# Substitutions in a minibinder against a Botryosphaeriaceae protein

The target was the azaphilone pigments biosynthesis cluster protein L N-terminal domain-containing protein from Botryosphaeriaceae.

Target sequence: MDGLSGAASVAGIVSLSVQLAESIQKICKFLSALKHASSDVEDFIDDLEVLCYVLADIQRCEEIFGPQPATAKAIMRCRRQVQALENMVLQLDKEMKSERKRRRGQAMVKAVLKADRVKEFRTKISEAKETLSLALQSSSSRV

Starting binder sequence: DDEEDDKKFAESLLKQAKESAKENAEEASEEQKARVEFFQKAVEEREEELKKGAGFALVISLLALLFDLFLFSFSL

Predicted starting complex, target first:
């Protein structure tokens, strides 16, 4: 068995990128619903939306050019990071479901989404976007 | 009611923080060992606080710690 037997298929890569974009959209929906969100949080939402556009481009490129190992690796790396954030957002959303818990949930979100943490997350998301963009360039250059 | 909810949430967050700190320790480079030890001690401190009783401040502290652990994992 060679090392390529586990390579992602086009359907697998597209499925992962769709799932990743859906996770990002859930995160954006939660953050957009927050009252009194800071400009740092609003910029973070914009960064996440740009990442969704990059994922859509990857979906189209994989359908046209076939699967690329670099793209699969970049998506898997990004998925872990986004999934961790999605899990935390889901936990916070549960805490905000009841009227009694809403004020406490807002305090939890405020403590987590302090400006320095948001800025660091934006840096990590920008790095993930750059990695995915490089994978797209590699795909288009194999002509 | 709030105290019991805070205890249950803190226990869940502590479990997640322990798992994240362990995973980070396994993946960390030699240069990152000091940060690994910092987080391991931070988790132990929250565990000791939980044994004395959970409060909302401990929940906040654990959420912040867990988020910082996720940020550190990006660096690995």
């Amino acid at each position: 068995m060679d090392g390529l037997s586990g390579a992602a298929s086009v359907a697998g890569i597209v499925s992962l990128s769709v799932q990743l974009a859906e996770s990002i959209q859930k995160i954006c929906k939660f953050l957009s619903a927050l009252k009194h969100a800071s400009s740092d949080v609003e910029d973070f939402i914009d960064d996440l939306e740009v990442l969704c556009y990059v994922l859509a481009d990857i979906q189209r490129c994989e359908e046209i050019f076939g699967p690329q190992p670099a793209t699969a690796k970049a998506i898997m790396r990004c998925r872990r990071q986004v999934q961790a954030l999605e899990n935390m957002v889901l936990q916070l959303d549960k805490e905000m479901k009841s009227e009694r818990k809403r004020r406490r949930g807002q305090a939890m979100v405020k403590a987590v989404l302090k400006a320095d943490r948001v800025k660091e997350f934006r840096t990590k998301i920008s790095e993930a976007k750059e990695t995915l963009s490089l994978a797209l360039q590699s795909s288009s250059s194999r002509v | 009611d709030d105290e019991e909810d805070d205890k249950k949430f803190a226990e869940s967050l502590l479990k997640q923080a322990k798992e994240s700190a362990k995973e980070n320790a396994e993946e960390a480079s030699e240069e990152q060992k000091a940060r690994v030890e910092f987080f391991q001690k931070a988790v132990e401190e929250r565990e000791e606080e939980l044994k004395k009783g959970a409060g909302f401040a401990l929940v906040i502290s654990l959420l912040a710690l867990l988020f910082d652990l996720f940020l550190f994992s990006f660096s690995l």

Every structure and binding effect described here was predicted by computation, not measured.

## Step 1: F9M and A64S

Together, the binder substitutions F9M and A64S were predicted to be neutral. In the binder's first helix, F9 had rested against target Q91, E95 and M108, whereas methionine kept only E95. In its third helix, S64 grazed target R117, as alanine had, and also A111. A flexible hydrophobic residue thus seemed tolerable at position 9, but the starting design remained the current lead.

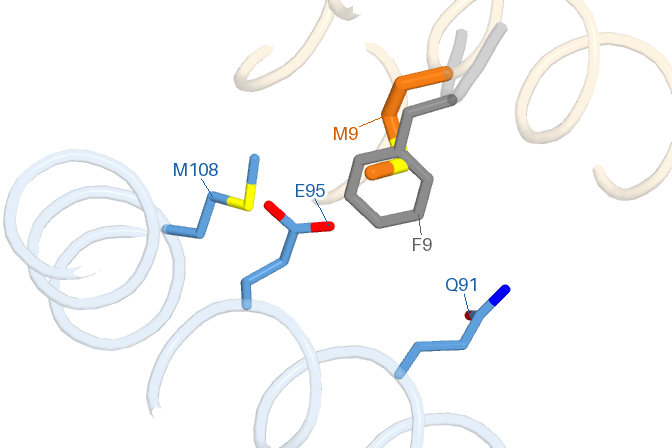
F9M beside target Q91, E95 and M108, with the old side chain in gray, the new one in orange and target residues in blue. The close-ups each come from a single predicted structure, whose polar contacts are dashed; the description keeps to bonds found in a majority of the models.

## Step 2: I60V and A64G

Predicted affinity increased with I60V and A64G, both in the third helix. The smaller valine preserved isoleucine's contacts with target M108 and A111. Glycine replaced a glancing contact with a backbone hydrogen bond to target R117, and binder S12 gained a hydrogen bond to target Q91. Trimming these side chains may have let the helix settle more comfortably. Both substitutions were carried forward.

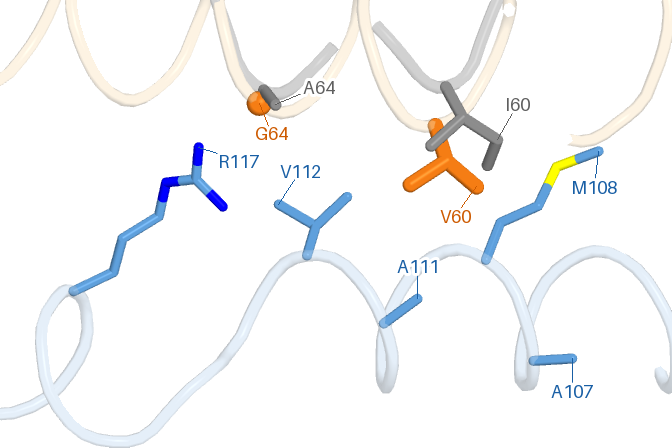
I60V and A64G with target M108, A111, V112 and R117.

## Step 3: F9Y and L63V

F9Y with L63V was predicted to impair binding. Tyrosine formed a hydrogen bond to target Q91 but gave up phenylalanine's contacts with L92 and E95. In the third helix, L63 had reached target L92, M108 and V112, while valine met M88 and V112. Binder D2 also lost its salt bridge to target R104. The new hydrogen bond apparently could not offset these losses, and the current lead stood.

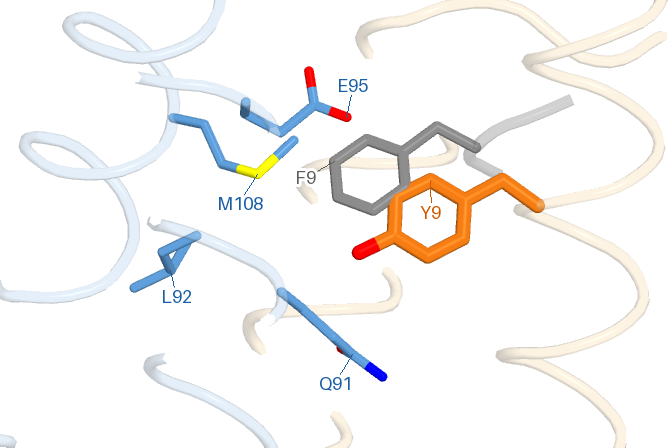
F9Y with target Q91, L92, E95 and M108.

## Step 4: F56W, V60M and L63H

The combination of F56W, V60M and L63H was predicted to be strongly deleterious and was discarded. All three positions had converged on target M108 from the third helix. The variant could not be placed reliably on the target, so there were no new contacts to interpret. Crowding by larger side chains, or a polar histidine among hydrophobic residues, might have been responsible.

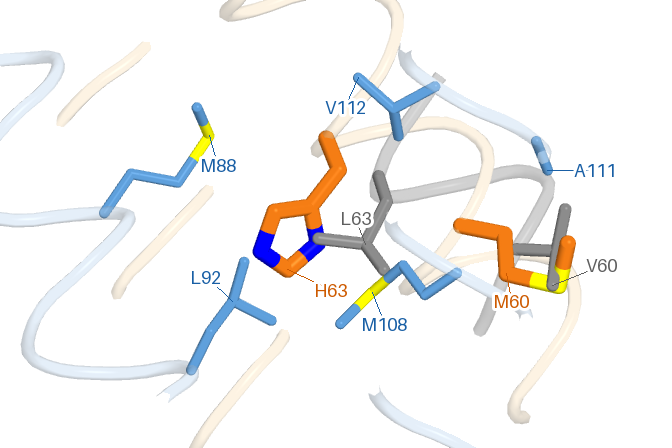
L63H and V60M with target M88, L92, M108, A111 and V112.

## Step 5: L13A, L63A and F74Y

With L13A, L63A and F74Y, predicted affinity decreased. Position 13, in the first helix, lost its faint contact with target Q91. A63 retained target M108 but no longer reached L92 or V112. Near the end of the third helix, Y74 kept target Q81 and lost K124. Reduced hydrophobic coverage was a plausible cause, and none of the substitutions was kept.

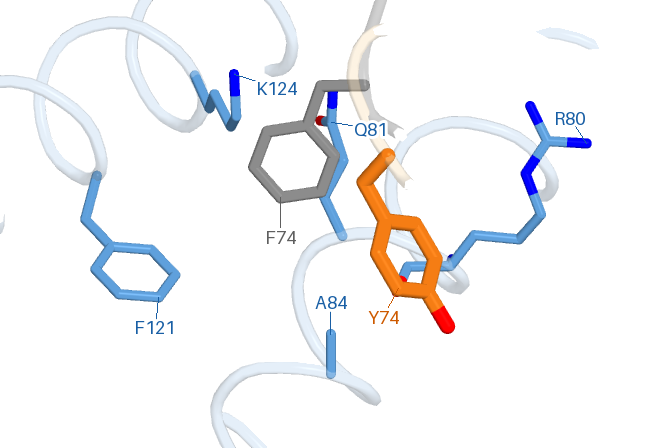
F74Y with target Q81, F121 and K124.

## Step 6: A54P and L63I

A54P and L63I left predicted binding essentially unchanged. Position 54 lay in a binder loop and made no lasting target contact as either residue. I63 held on to target M108 and V112 while exchanging L92 for M88, suggesting that a hydrophobic side chain of leucine's size could serve about equally well. The current lead was retained.

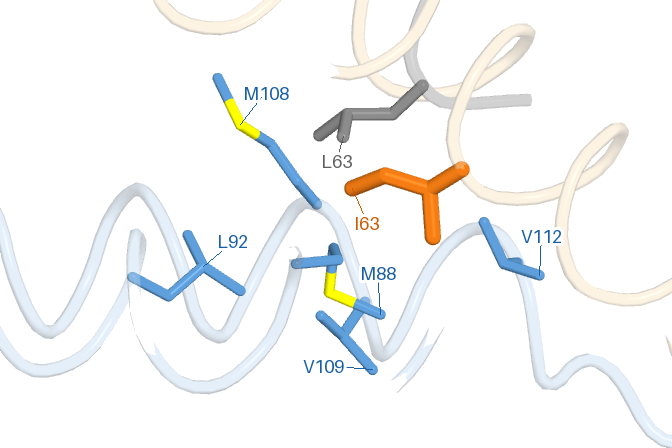
L63I with target M88, L92, M108, V109 and V112.

## Step 7: L13F, Q16M and S20N

The predicted effect of L13F, Q16M and S20N, all in the first helix, was positive. Where leucine had only brushed target Q91, phenylalanine lay against Q91 and L92. M16 traded glutamine's hydrogen bond to target Q91 for packing against N87 and M88, and N20 came just within reach of target A84. The helix probably buried more nonpolar surface, although no single substitution could be credited. All three entered the current lead.

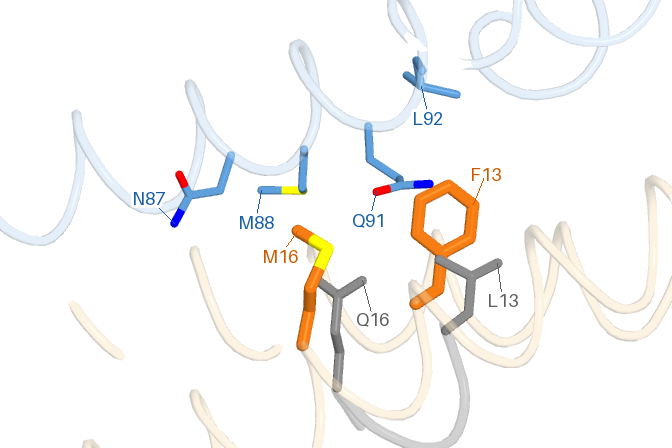
Q16M and L13F with target N87, M88, Q91 and L92.

## Step 8: D5Y, F9H and S75P

D5Y, F9H and S75P made the design much less likely to bind, by the model. Y5 leaned on target K101 but could not replace aspartate's salt bridges to R100 and K101. H9 hydrogen-bonded to target E95 at the expense of packing against L92 and M108, and P75 lacked serine's hydrogen bond to target K124. The binder also shifted, perhaps because both ends of the interface had been loosened. The variant was dropped.

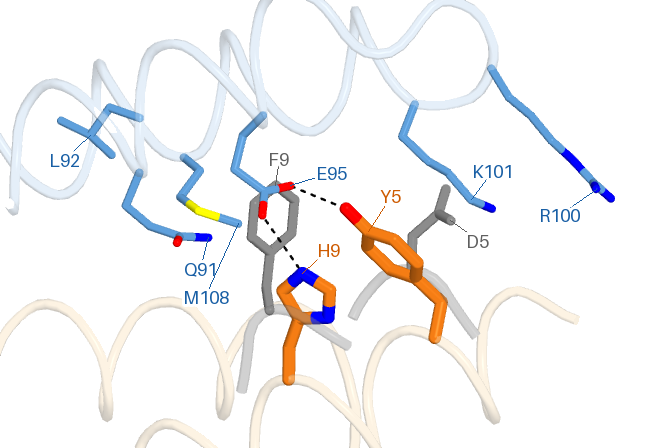
F9H and D5Y with target L92, E95, R100, K101 and M108.

## Step 9: L63V and F70W

Predicted affinity fell sharply with L63V and F70W. V63 contacted target L92 in place of M88 while keeping M108 and V112. In the third helix, W70 preserved phenylalanine's contacts with target L85, M88 and F121 and added a hydrogen bond to the backbone of Q81. Farther away, binder F9 lost target L92 and M108. The local contacts did not explain so large a drop, though the bulkier ring may have disturbed the overall fit. Neither substitution was kept.

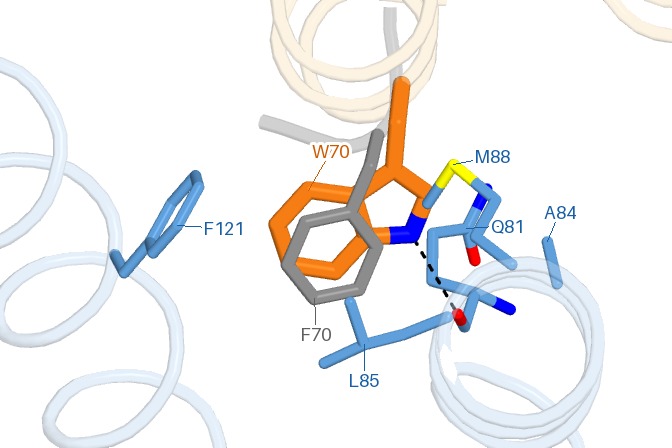
F70W with target Q81, A84, L85, M88 and F121.

## Step 10: E30P, L63M and G64S

E30P, L63M and G64S were predicted to improve binding. M63 kept leucine's contacts with target M88, M108 and V112 and added L92 and V109, suggesting that a long, flexible side chain suited this hydrophobic patch. S64 gave up glycine's backbone hydrogen bond to target R117, and loop position 30 remained without a steady target contact.

Elsewhere, binder F13 reached target M88, and binder N20 and N24 gained contacts with target Q81, although binder D5 lost its salt bridge to target R100. Methionine's contribution was not isolated, and all three substitutions were carried forward.

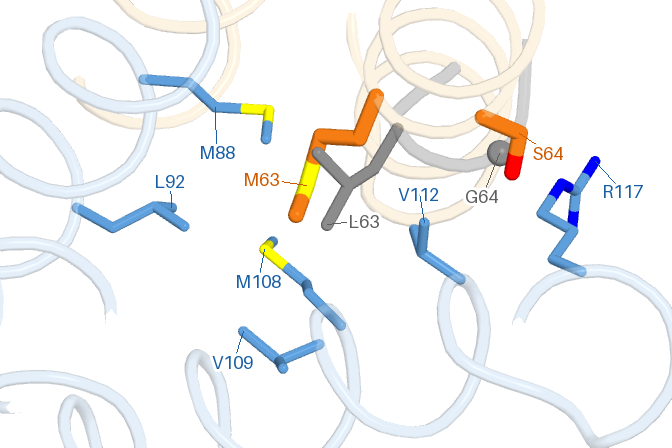
L63M and G64S with target M88, L92, M108, V109, V112 and R117.

## Step 11: D2V, S64Q and D68E

The predicted effect of D2V, S64Q and D68E was negative. V2 still touched target R104, but aspartate's salt bridges to R100 and R104 were gone. Q64 made fuller contact than serine with target V112 and R117, and E68 preserved the salt bridge to that arginine. The missing charge near the binder's N terminus seemed the likeliest cause. The current lead stayed in place.

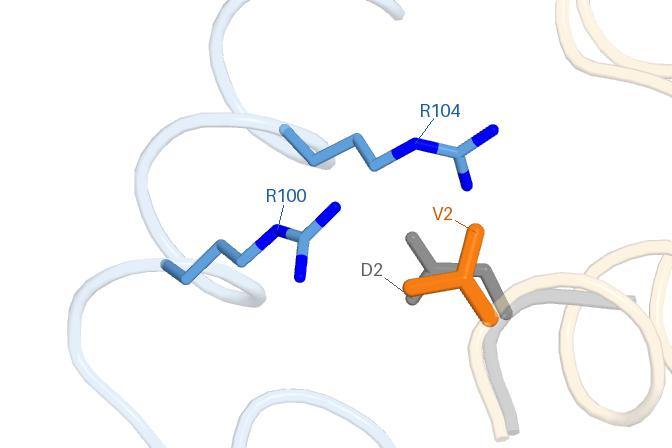
D2V with target R100 and R104.

## Step 12: D5S, F56Y and L71M

D5S, F56Y and L71M were predicted to be deleterious. S5 lacked the salt bridge to target K101, and Y56 kept target M108 but lost R104 and A107. M71 added target K124 to leucine's contacts with E120 and F121. That gain may have been outweighed by the losses, which also included the hydrogen bond from binder N24 to target Q81. The substitutions were set aside.

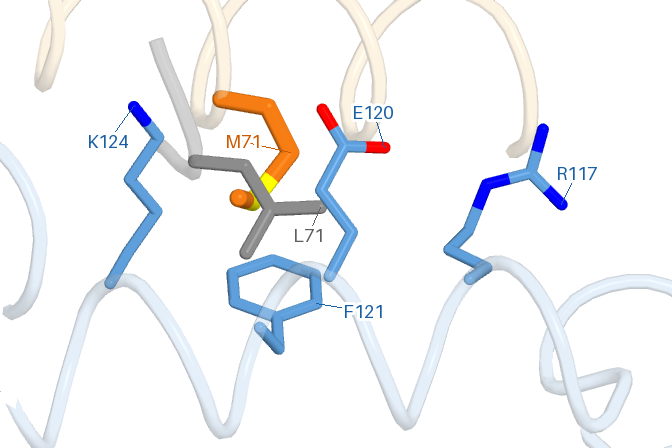
L71M with target R117, E120, F121 and K124.

## Step 13: N24Q, F74E and S75Q

N24Q, F74E and S75Q were predicted to impair binding severely. F74 had nestled against target L51, F121 and K124, whereas glutamate lay by Q81 and formed a salt bridge with R80. The new glutamines lost the hydrogen bonds from binder N24 to target Q81 and from binder S75 to target K124. A new charge pair appeared to be poor compensation for aromatic packing and these short polar links. The current lead was unchanged.

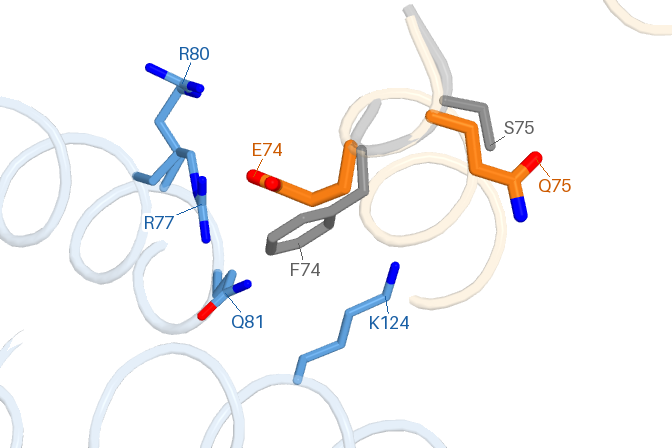
F74E and S75Q with target R77, R80, Q81 and K124, the old binder superimposed on the new pose.

## Step 14: N20H, F56W and V59I

With N20H, F56W and V59I, predicted affinity decreased greatly. W56 and I59 contacted the same target residues as before, on and around M108. H20, however, lost asparagine's hydrogen bond to target Q81 and merely skimmed A84. Nearby links from binder E23, N24 and E27 to target R80, Q81 and R77, respectively, also disappeared. Disruption of this polar network was a possible cause, but a cost from the added bulk could not be excluded. The variant was not adopted.

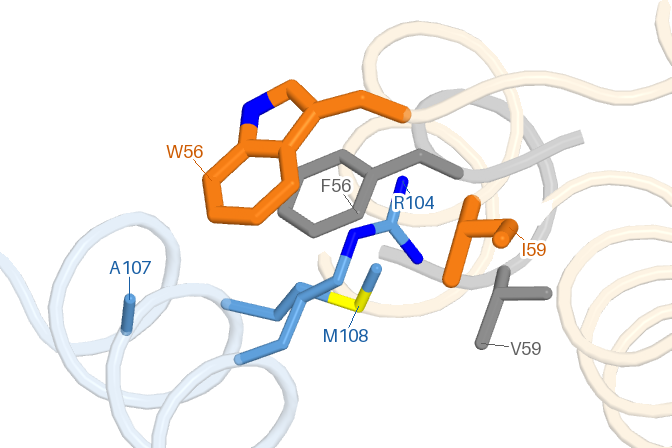
F56W and V59I with target R104, A107 and M108.

## Step 15: D5N, D6S and K8A

D5N, D6S and K8A had a strongly negative predicted effect. The aspartates had formed salt bridges with target K101 and R104. In their place, N5 made only marginal contacts and S6 offered a hydrogen bond to target R104. Binder K8 had hardly engaged the target before its replacement. The outcome suggested that neutral polar groups could not stand in for negative charge opposite this basic patch. None was carried forward.

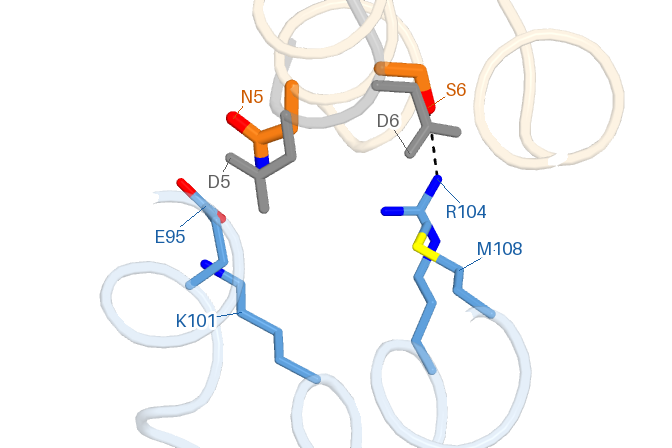
D5N and D6S with target E95, K101, R104 and M108.

## Step 16: D5Y, F70W and L76D

By the model, the design carrying D5Y, F70W and L76D was far less likely to bind. Y5 spread across target E95, K101 and R104 and hydrogen-bonded to the K101 backbone, but forfeited the salt bridge. W70 kept target L85 and F121 while losing Q81 and V82. At the binder's C terminus, D76 scarcely met target R77, against which leucine had rested, so opposite charges did not guarantee a salt bridge. Lost charge pairing and poorer packing may both have contributed, and the current lead stood.

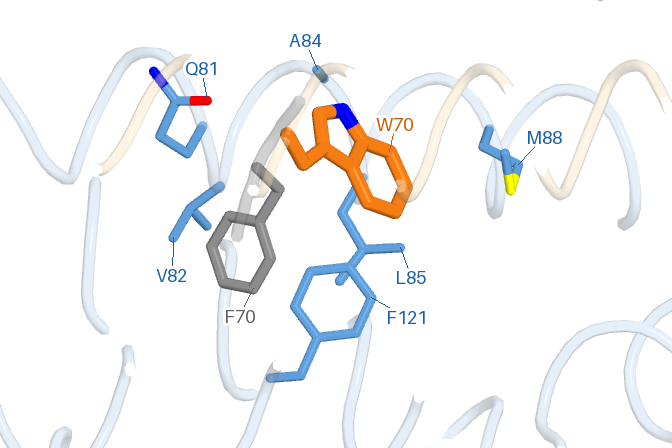
F70W with target Q81, V82, L85 and F121.

## Step 17: D1E and E27W

D1E together with E27W was predicted to be neutral. The salt bridge from the binder's first residue moved from target R100 to K101. W27 gave up glutamate's salt bridges to target R77 and R80 and instead lay against R77. Aromatic rings can interact favorably with arginine, which may have balanced the loss. Neither substitution was retained.

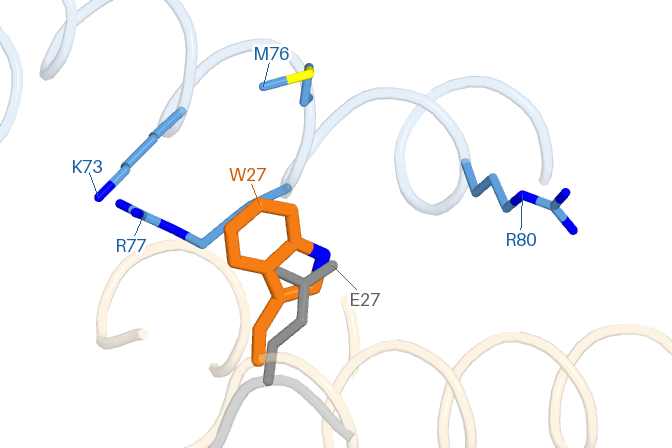
E27W with target K73, M76, R77 and R80.

## The final design

The best design overall came from step 10, and its predicted binding was much better than that of the starting binder. It differed from the start by L13F, Q16M, S20N, E30P, I60V, L63M and A64S, the last by way of glycine.

Final binder sequence: DDEEDDKKFAESFLKMAKENAKENAEEASPEQKARVEFFQKAVEEREEELKKGAGFALVVSLMSLLFDLFLFSFSL

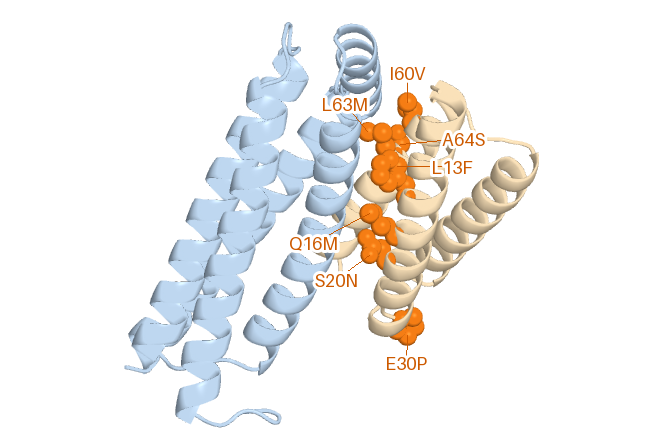
The whole final complex, with the target in pale blue, the binder in pale orange and the side chains that differ from the start as orange spheres.

## What this target wants from a binder

The predictions favored hydrophobic coverage of target M88, L92, M108 and V112. Binder M63 sat at the center, with F9, F13, F56, V60 and F67 around it, while binder F70, L71 and F74 covered the region around target F121. Leucine and isoleucine also appeared acceptable at position 63, but every variant with valine, alanine or histidine there had lower predicted affinity.

Around this core, the predictions favored acidic residues at binder positions 2, 5 and 6, facing target R100, K101 and R104. They also favored keeping short hydrogen-bonding side chains: binder N20 and N24 for target Q81, and binder S75 for target K124. Binder D68 paired with target R117, next to a small residue at binder position 64.

The changes to avoid, by the model, were neutralizing the acidic cluster, enlarging binder F56 or F70, and making binder F9 or F74 more polar. Because substitutions always came in groups, these preferences were inferences about individual positions. Across the steps, a new hydrogen bond or salt bridge often failed to raise predicted affinity when established packing or charge pairs were lost alongside it.